# A minibinder against a Mytilus DUF3504 domain-containing protein

The site on this Mytilus DUF3504 domain-containing protein posed a problem of mixed chemistry. Lysines lay among aromatic rings, with a small polar patch and an aspartate nearby. Covering a ring shields it from water, which is usually favorable, but covering a charge is costly unless it gains a partner. A binder had to deal with both on one surface.

Target sequence, possibly one domain of the protein: MDDIDLLEWDPIFLTQSSYSEVSEKKESDILSYFDLKQSDNDLEITRNQFRHGQPETAKSLQNKIEESVPKNSVKKYKWGYHVFKSWQAERRLRPISDNLGIPPNCSQKDFVHMDKTELSTSLEYFIAEAKKKDGGKYPSNSMYDLFSSIQGYIRHQKSSSINFFTDPEFLRTRQVLDAVMKERATEGLGANTCKQADVISVDEETALYDKGILGVDNP

Starting 68-residue minibinder: MTKQEQLRQVAAELLAQGATARRGRRVLENAVSALMDQAGGEEPWDLYDLFRDLANEVRDDDARRRRQ

The two are predicted to dock like this:
């Protein structure tokens, strides 16, 4: 629904709509005059130079969208992908008894291809289990950024309307994330809500996320 | 100097200057981005984790200074 609404404001719509509406009802005499004047200018413009820019293709438009993503955002998305892939790889190496309570696709399927239910379940376990390479826990802001970066990675790889922060399939995933972030805050891992005077402001953290995560719902 | 040592030195300078949380994160993120571009192997993600830890240190220091 939201993607369709954005397409209705597409420049193609504006261009076609403006041209067809303006000229059709009073045109037999005015159109003749307008055609003669336009014809003289059109000959010169057509042979020398066009007013509007070089025509784009669907591919060149997609390239513009991809190039608009800051390099630091792409690195952040790839960081989330790497950590998730590392978690999946480790799950696949664990004894079968450790994996009986989790659907096999959570550790075996590329998350870009997971449906919302598979992804929601996988993220719940990932959020609870992910650790830094040295075995240390991620602080609250890093867990949030891992979660949002996985969404950013999916959107960077393909056109997707998935939204971890609003889609109902991820409600329990958000509850797990909130619980883990509160736990890390009480453990003193970085900025936390228990030390409101010591934490980075929500506005500053939100601005960092917005700049680094173009694929997340626009805050 | 290793890339990790270089990133830690950037953080140490930011702390010595009393950098704000926003400036500290921006400078460290640009530094880690440049260092990751120089790497070429696949292990730069440890460096990204370190960047995030160091940015949090600068943020916590800024918050402490604002209270004083």
């Amino acid at each position: 629904m939201d993607d369709i609404d954005l397409l209705e404001w597409d420049p193609i719509f504006l261009t076609q709509s403006s041209y067809s509406e303006v000229s059709e009802k009073k045109e037999s005499d005015i159109l003749s005059y307008f055609d003669l004047k336009q014809s003289d200018n059109d000959l010169e413009i057509t042979r020398n130079q066009f007013r509007h820019g070089q025509p784009e293709t669907a591919k060149s438009l997609q390239n513009k969208i991809e190039e608009s993503v800051p390099k630091n955002s792409v690195k952040k998305y790839k960081w989330g992908y790497h950590v998730f892939k590392s978690w999946q790889a480790e799950r696949r190496l664990r004894p079968i008894s450790d994996n009986l309570g989790i659907p096999p696709n959570c550790s075996q399927k590329d998350f870009v291809h997971m449906d919302k239910t598979e992804l929601s379940t996988s993220l719940e376990y990932f959020i609870a289990e992910a650790k830094k390479k040295d075995g240390g826990k991620y602080p609250s802001n890093s867990m949030y950024d891992l979660f949002s970066s996985i969404q950013g990675y999916i959107r960077h790889q393909k056109s997707s309307s998935i939204n971890f922060f609003t889609d109902p399939e991820f409600l329990r995933t958000r509850q797990v994330l909130d619980a883990v972030m509160k736990e890390r805050a009480t453990e003193g891992l970085g900025a936390n809500t228990c030390k409101q005077a010591d934490v980075i402001s929500v506005d500053e953290e939100t601005a960092l996320y917005d700049k680094g995560i173009l694929g997340v719902d626009n805050p | 100097m290793t890339k990790q040592e270089q990133l830690r030195q950037v953080a140490a300078e930011l702390l010595a200057q009393g950098a704000t949380a926003r400036r500290g994160r921006r400078v460290l993120e640009n530094a880690v981005s440049a260092l990751m571009d120089q790497a070429g192997g696949e292990e730069p993600w440890d460096l990204y984790d370190l960047f995030r830890d160091l940015a949090n240190e600068v943020r916590d220091d800024d918050a402490r200074r604002r209270r004083q």

All structures and binding effects described here were inferred by computation, and none was measured.

In the starting model, binder helix 2 lay against target N72 and K75, while helix 3 ran past target W79 and the loop residues K132, K133 and Y138. Each mutant carried one mutation in the binder and was compared with the parent, meaning the best design up to that point.

## The aromatic face of helix 3

Y to S at position 48 was predicted to diminish binding severely. In the parent, this helix 3 tyrosine rested against target K76 and W79. With serine, the binder could not be placed with any confidence. A side chain so short presumably could not cover the indole or the hydrocarbon stem of the lysine, and Y48 stayed.

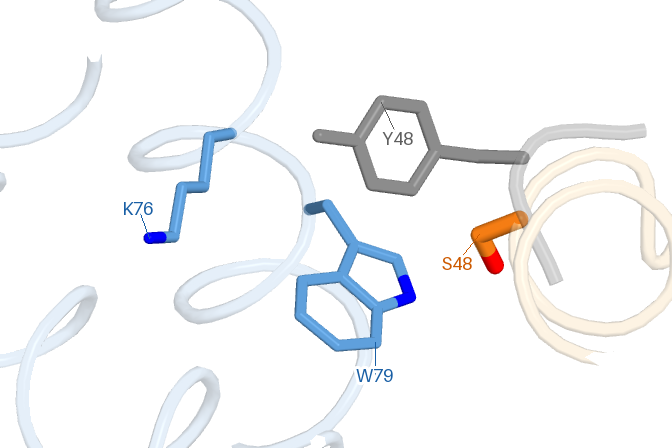
Y to S at position 48, laid onto the parent's pose, with the old side chain in gray, the new one in orange, and target K76 and W79 in blue. Here and below, any dashes link polar atoms that lie close in one sampled model; only those that persist from model to model count as bonds in the text.

## Helix 1 and the start of helix 3

Q to E at position 9 was predicted to be harmless, though no help either. Neither side chain made a lasting contact with the target from this spot on helix 1, so the added charge apparently found no partner. The pose moved, but the mutation was not kept.

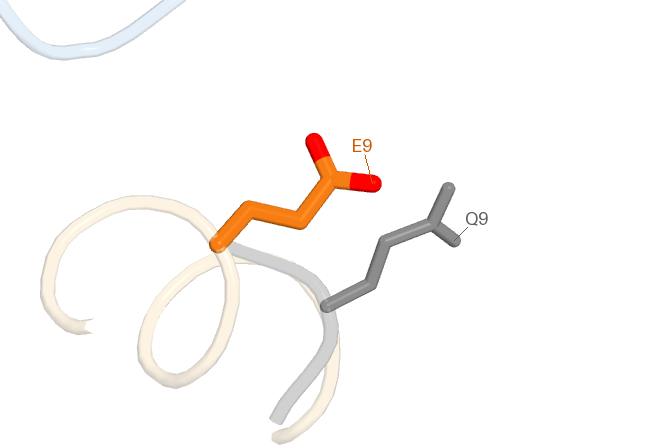
Q to E at position 9, with no target residue near enough to draw.

With P to A at position 44, predicted affinity rose, and the mutant became the parent. Neither residue steadily engaged the target, but the binder resettled: its E42 gained a hydrogen bond to target H82, while its D49 stopped packing against target Y138. Proline restricts the backbone and lacks an amide hydrogen, so alanine may have let the early part of helix 3 sit more favorably. The contacts alone did not establish the cause.

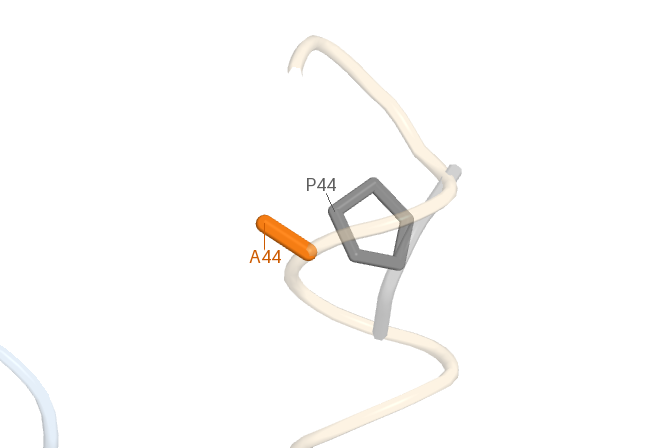
P to A at position 44, with no target residue within drawing range.

## Around target W79

D to E at position 49 was predicted to boost binding. The helix 3 aspartate had hydrogen-bonded to target W79. Glutamate kept that bond and also reached target Y138, both hydrogen-bonding to it and packing against it. In the adjusted pose, binder D46 lost its packing against target K133 but retained their salt bridge. The extra methylene probably carried the same charge to a better place. The new parent held both A44 and E49.

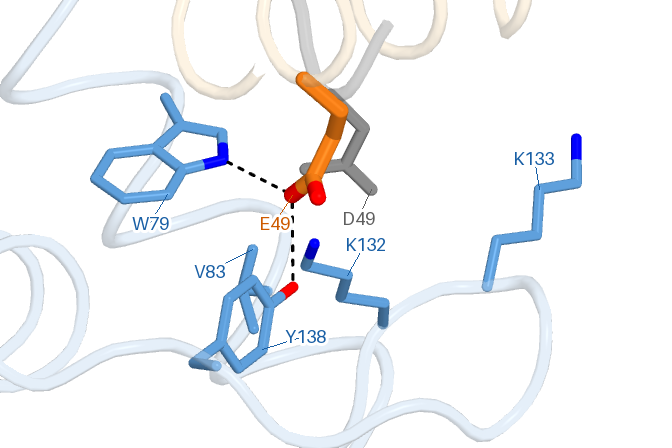
D to E at position 49, among target W79, V83, K132, K133 and Y138.

The modelled interface deteriorated with Y to W at position 48. Tryptophan still lay against target K76 and W79, and extended to K75. The binder shifted, so that its R52 gained a hydrogen bond to the backbone of target N141 while its S33 lost a backbone hydrogen bond with target K75. The larger ring may have pushed the helices out of their best fit despite the added contacts. Tyrosine was retained.

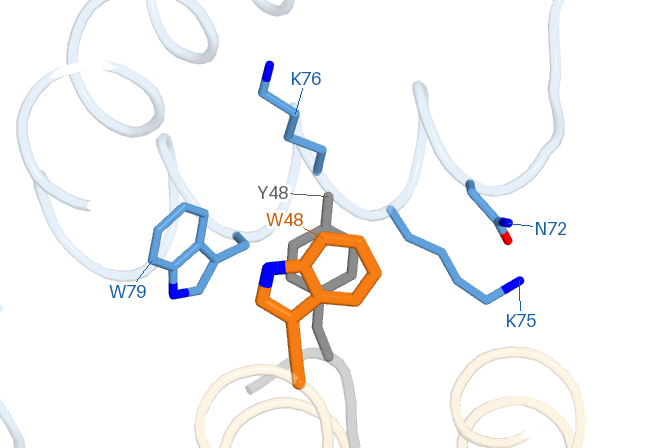
Y to W at position 48, beside target N72, K75, K76 and W79.

## Where helix 3 met the target loops

D to A at position 60 left predicted affinity about where it was. Well along helix 3, the aspartate had only grazed target N192, and alanine had no consistent partner. The pose changed, but that glancing contact seemed to be worth little. The parent stood.

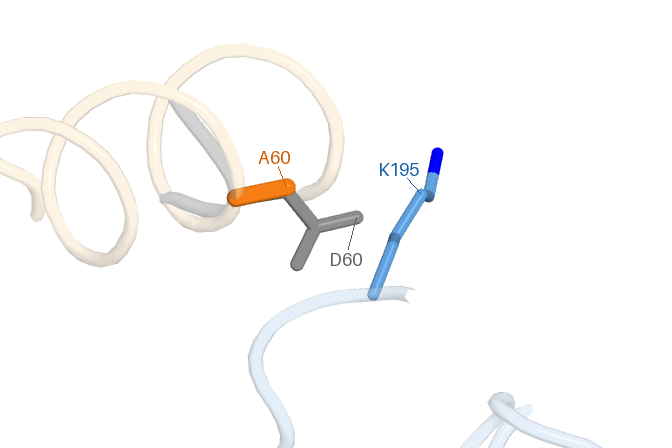
D to A at position 60 near target K195, with the parent laid onto the mutant's pose.

D to Y at position 46 was predicted to be very harmful. The aspartate had formed a salt bridge with target K133, whereas tyrosine merely leaned against that lysine. As the binder moved, its E49 gained packing against target W79 and a hydrogen bond to the K133 backbone, while its S33 lost the backbone bond with target K75. The gains apparently could not pay for the missing charge pair, and the mutant was dropped.

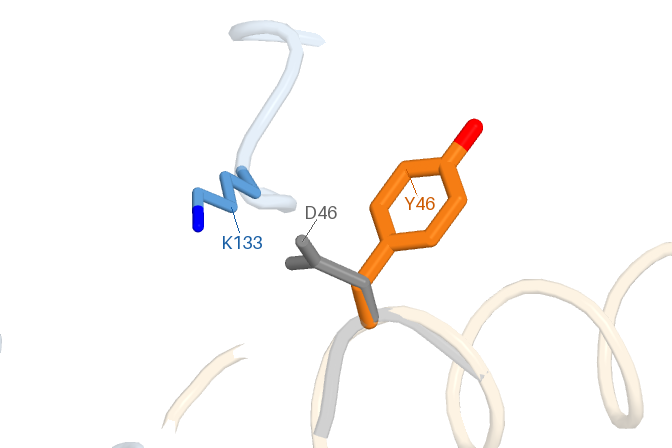
D to Y at position 46 beside target K133, with the parent superimposed on the new pose.

D to E at position 60 made no appreciable difference to predicted binding. The pose shifted, and a faint contact with target N192 gave way to an equally faint one with A191. Since neither removing nor lengthening the acid mattered much, this position looked peripheral. D60 remained.

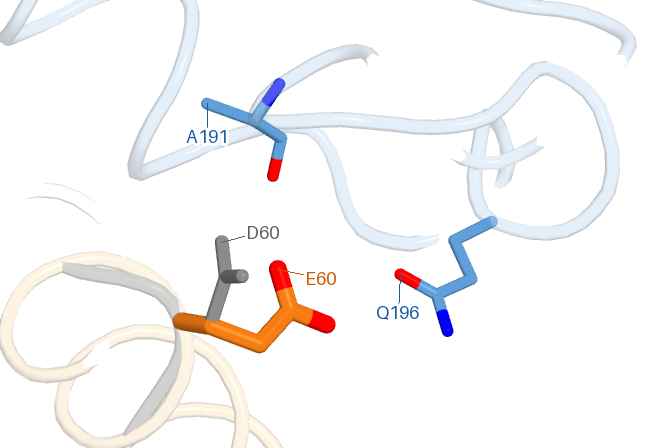
D to E at position 60 near target A191 and Q196, with the parent laid onto the new pose.

## Along the contact face of helix 3

Predicted affinity fell steeply with Y to L at position 48. Where tyrosine had covered target K76 and W79, the leucine mutant yielded no reliable pose from which to read contacts, and it was set aside. Taken with serine and tryptophan, this suggested that hydrophobicity alone was insufficient and that the site preferred a flat ring of about tyrosine's size.

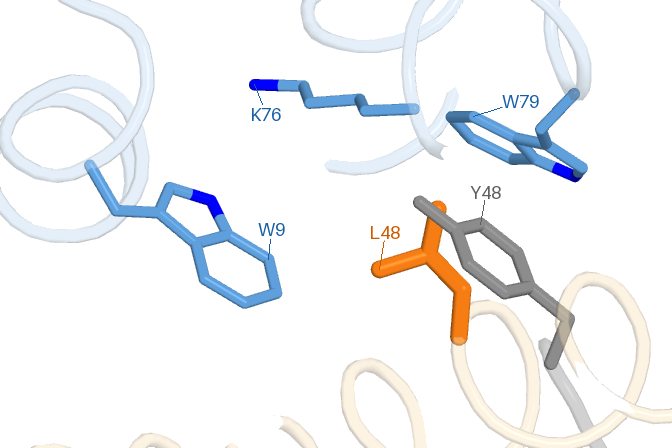
Y to L at position 48, shown with target W9, K76 and W79.

N to K at position 56 was predicted to diminish binding. Asparagine had hydrogen-bonded to target N141. Lysine instead lay against target P139 and L189, and the displaced binder lost the backbone bond between its S33 and target K75. Giving up a well-directed polar contact to put a charged side chain by nonpolar residues was plausibly a poor exchange. N56 was kept.

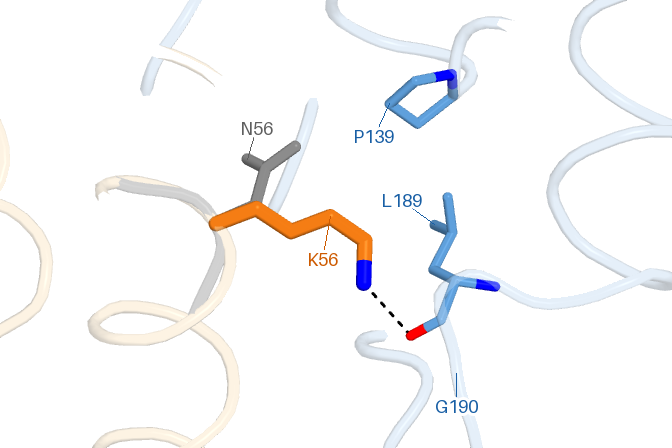
N to K at position 56 near target P139, L189 and G190, with the parent overlaid on the mutant's pose.

With D to Q at position 46, the modelled interface deteriorated sharply, and the parent was unchanged. Glutamine touched target K133 but could not reproduce the salt bridge. In the altered pose, binder E49 again settled against target W79, and binder S33 lost its backbone bond with target K75. A polar amide thus seemed no substitute for the negative charge.

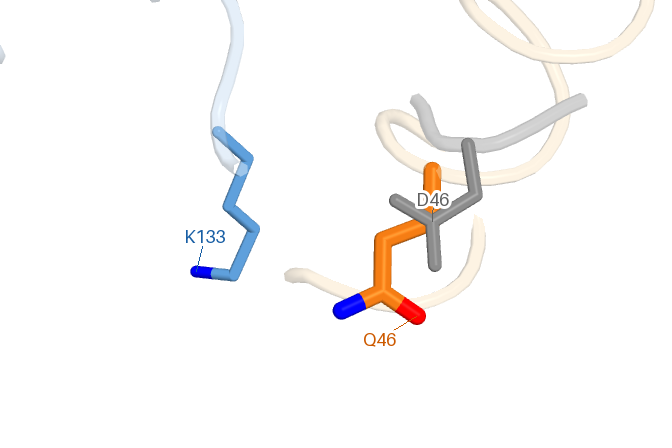
D to Q at position 46, next to target K133.

E to Q at position 49 was predicted to be highly harmful. Glutamate had hydrogen-bonded to target W79 and Y138, but the mutant gave no trustworthy arrangement of the complex. The side chains are nearly the same size, which pointed to the carboxylate itself. It accepts hydrogen bonds at both oxygens, and its charge probably suited the nearby target lysines. E49 stayed.

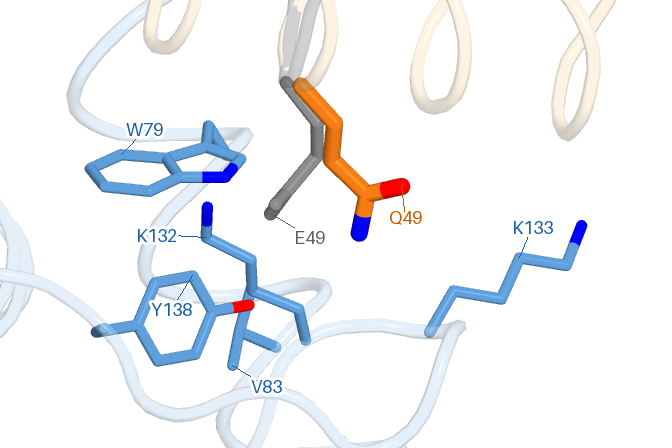
E to Q at position 49, laid onto the parent's pose among target W79, V83, K132, K133 and Y138.

## The target helix from K75 to H82, and neighboring K133

M to F at position 36 made predicted affinity fall. Both side chains reached from helix 2 to rest on target K75, but with phenylalanine the binder moved and its S33 lost the backbone bond with that lysine. Flexible methionine may have fitted around K75 more easily than a rigid ring, and it was retained.

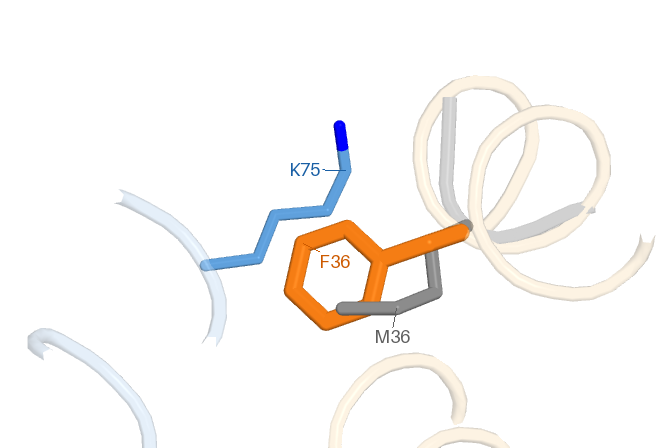
M to F at position 36 against target K75, with the parent laid onto the new pose.

W to N at position 45 was predicted to diminish binding greatly. The helix 3 tryptophan had spread across target K78, W79 and H82, while asparagine, in a shifted pose, reached only H82. The loss of that broad packing surface was the likely cause, and the mutation was not carried forward.

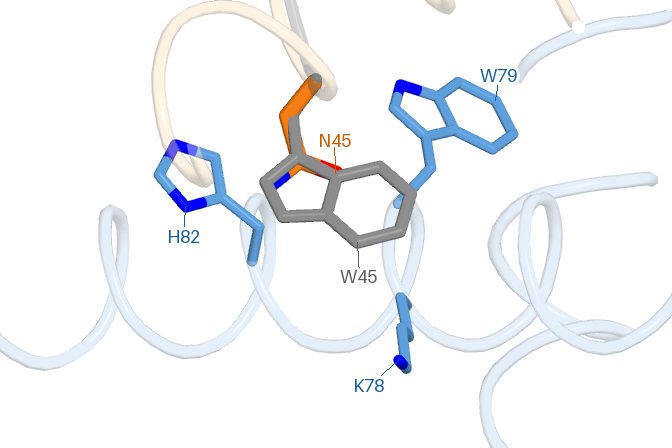
W to N at position 45 by target K78, W79 and H82, with the parent superimposed on the mutant's pose.

For D to L at position 46, predicted affinity fell a long way, and aspartate stayed. Leucine replaced the salt bridge to target K133 with simple packing. The binder moved as well, its E49 meeting the surface of target W79 and its S33 losing the backbone bond with target K75. Aromatic, polar and aliphatic replacements had all fared badly here, so the missing charge was the simplest shared explanation.

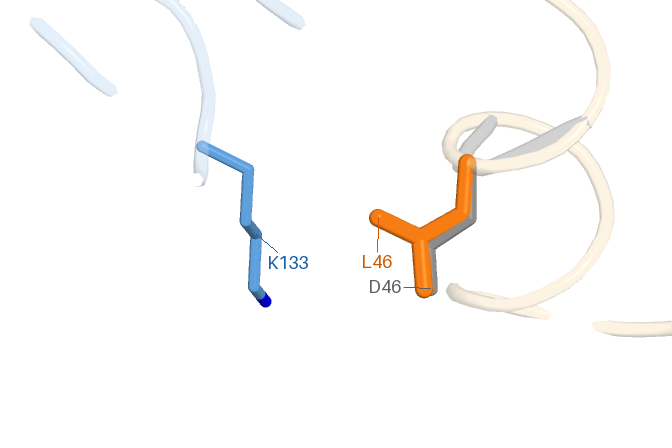
D to L at position 46 beside target K133, with the parent overlaid on the new pose.

## The whole interface

The best design combined P to A at position 44 with D to E at position 49. Its predicted binding was far better than that of the starting design, and its interface was modelled with confidence.

Final sequence: MTKQEQLRQVAAELLAQGATARRGRRVLENAVSALMDQAGGEEAWDLYELFRDLANEVRDDDARRRRQ

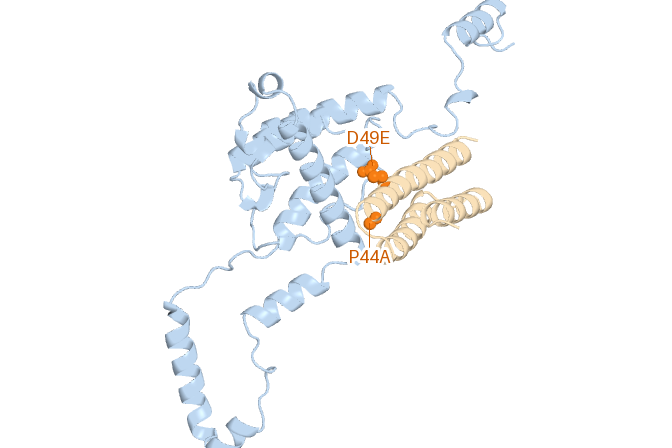
The final complex, with the target in pale blue, the binder in pale orange, and the changed side chains A44 and E49 as orange spheres.

The predictions favored a binder with aromatic packing around target W79 and well-placed acids beside it. On helix 3, that meant a broad tryptophan at 45, tyrosine at 48, aspartate at 46 to pair with target K133, and glutamate at 49 to reach both target W79 and Y138. Alanine was preferred to proline at 44, methionine to phenylalanine at 36, and asparagine to lysine at 56.

The final model also paired binder D37, E42 and D53 with target K75, K133 and K132, respectively, and binder R25 and R52 with target D145, although no mutant tested those positions. Binder positions 9 and 60 were indifferent to the mutations tried.

The predictions argued most strongly against neutralizing binder position 46 or 49, or removing the ring at 45 or 48. They also disfavored extra bulk at 36 or 48, even where the larger side chain touched more of the target.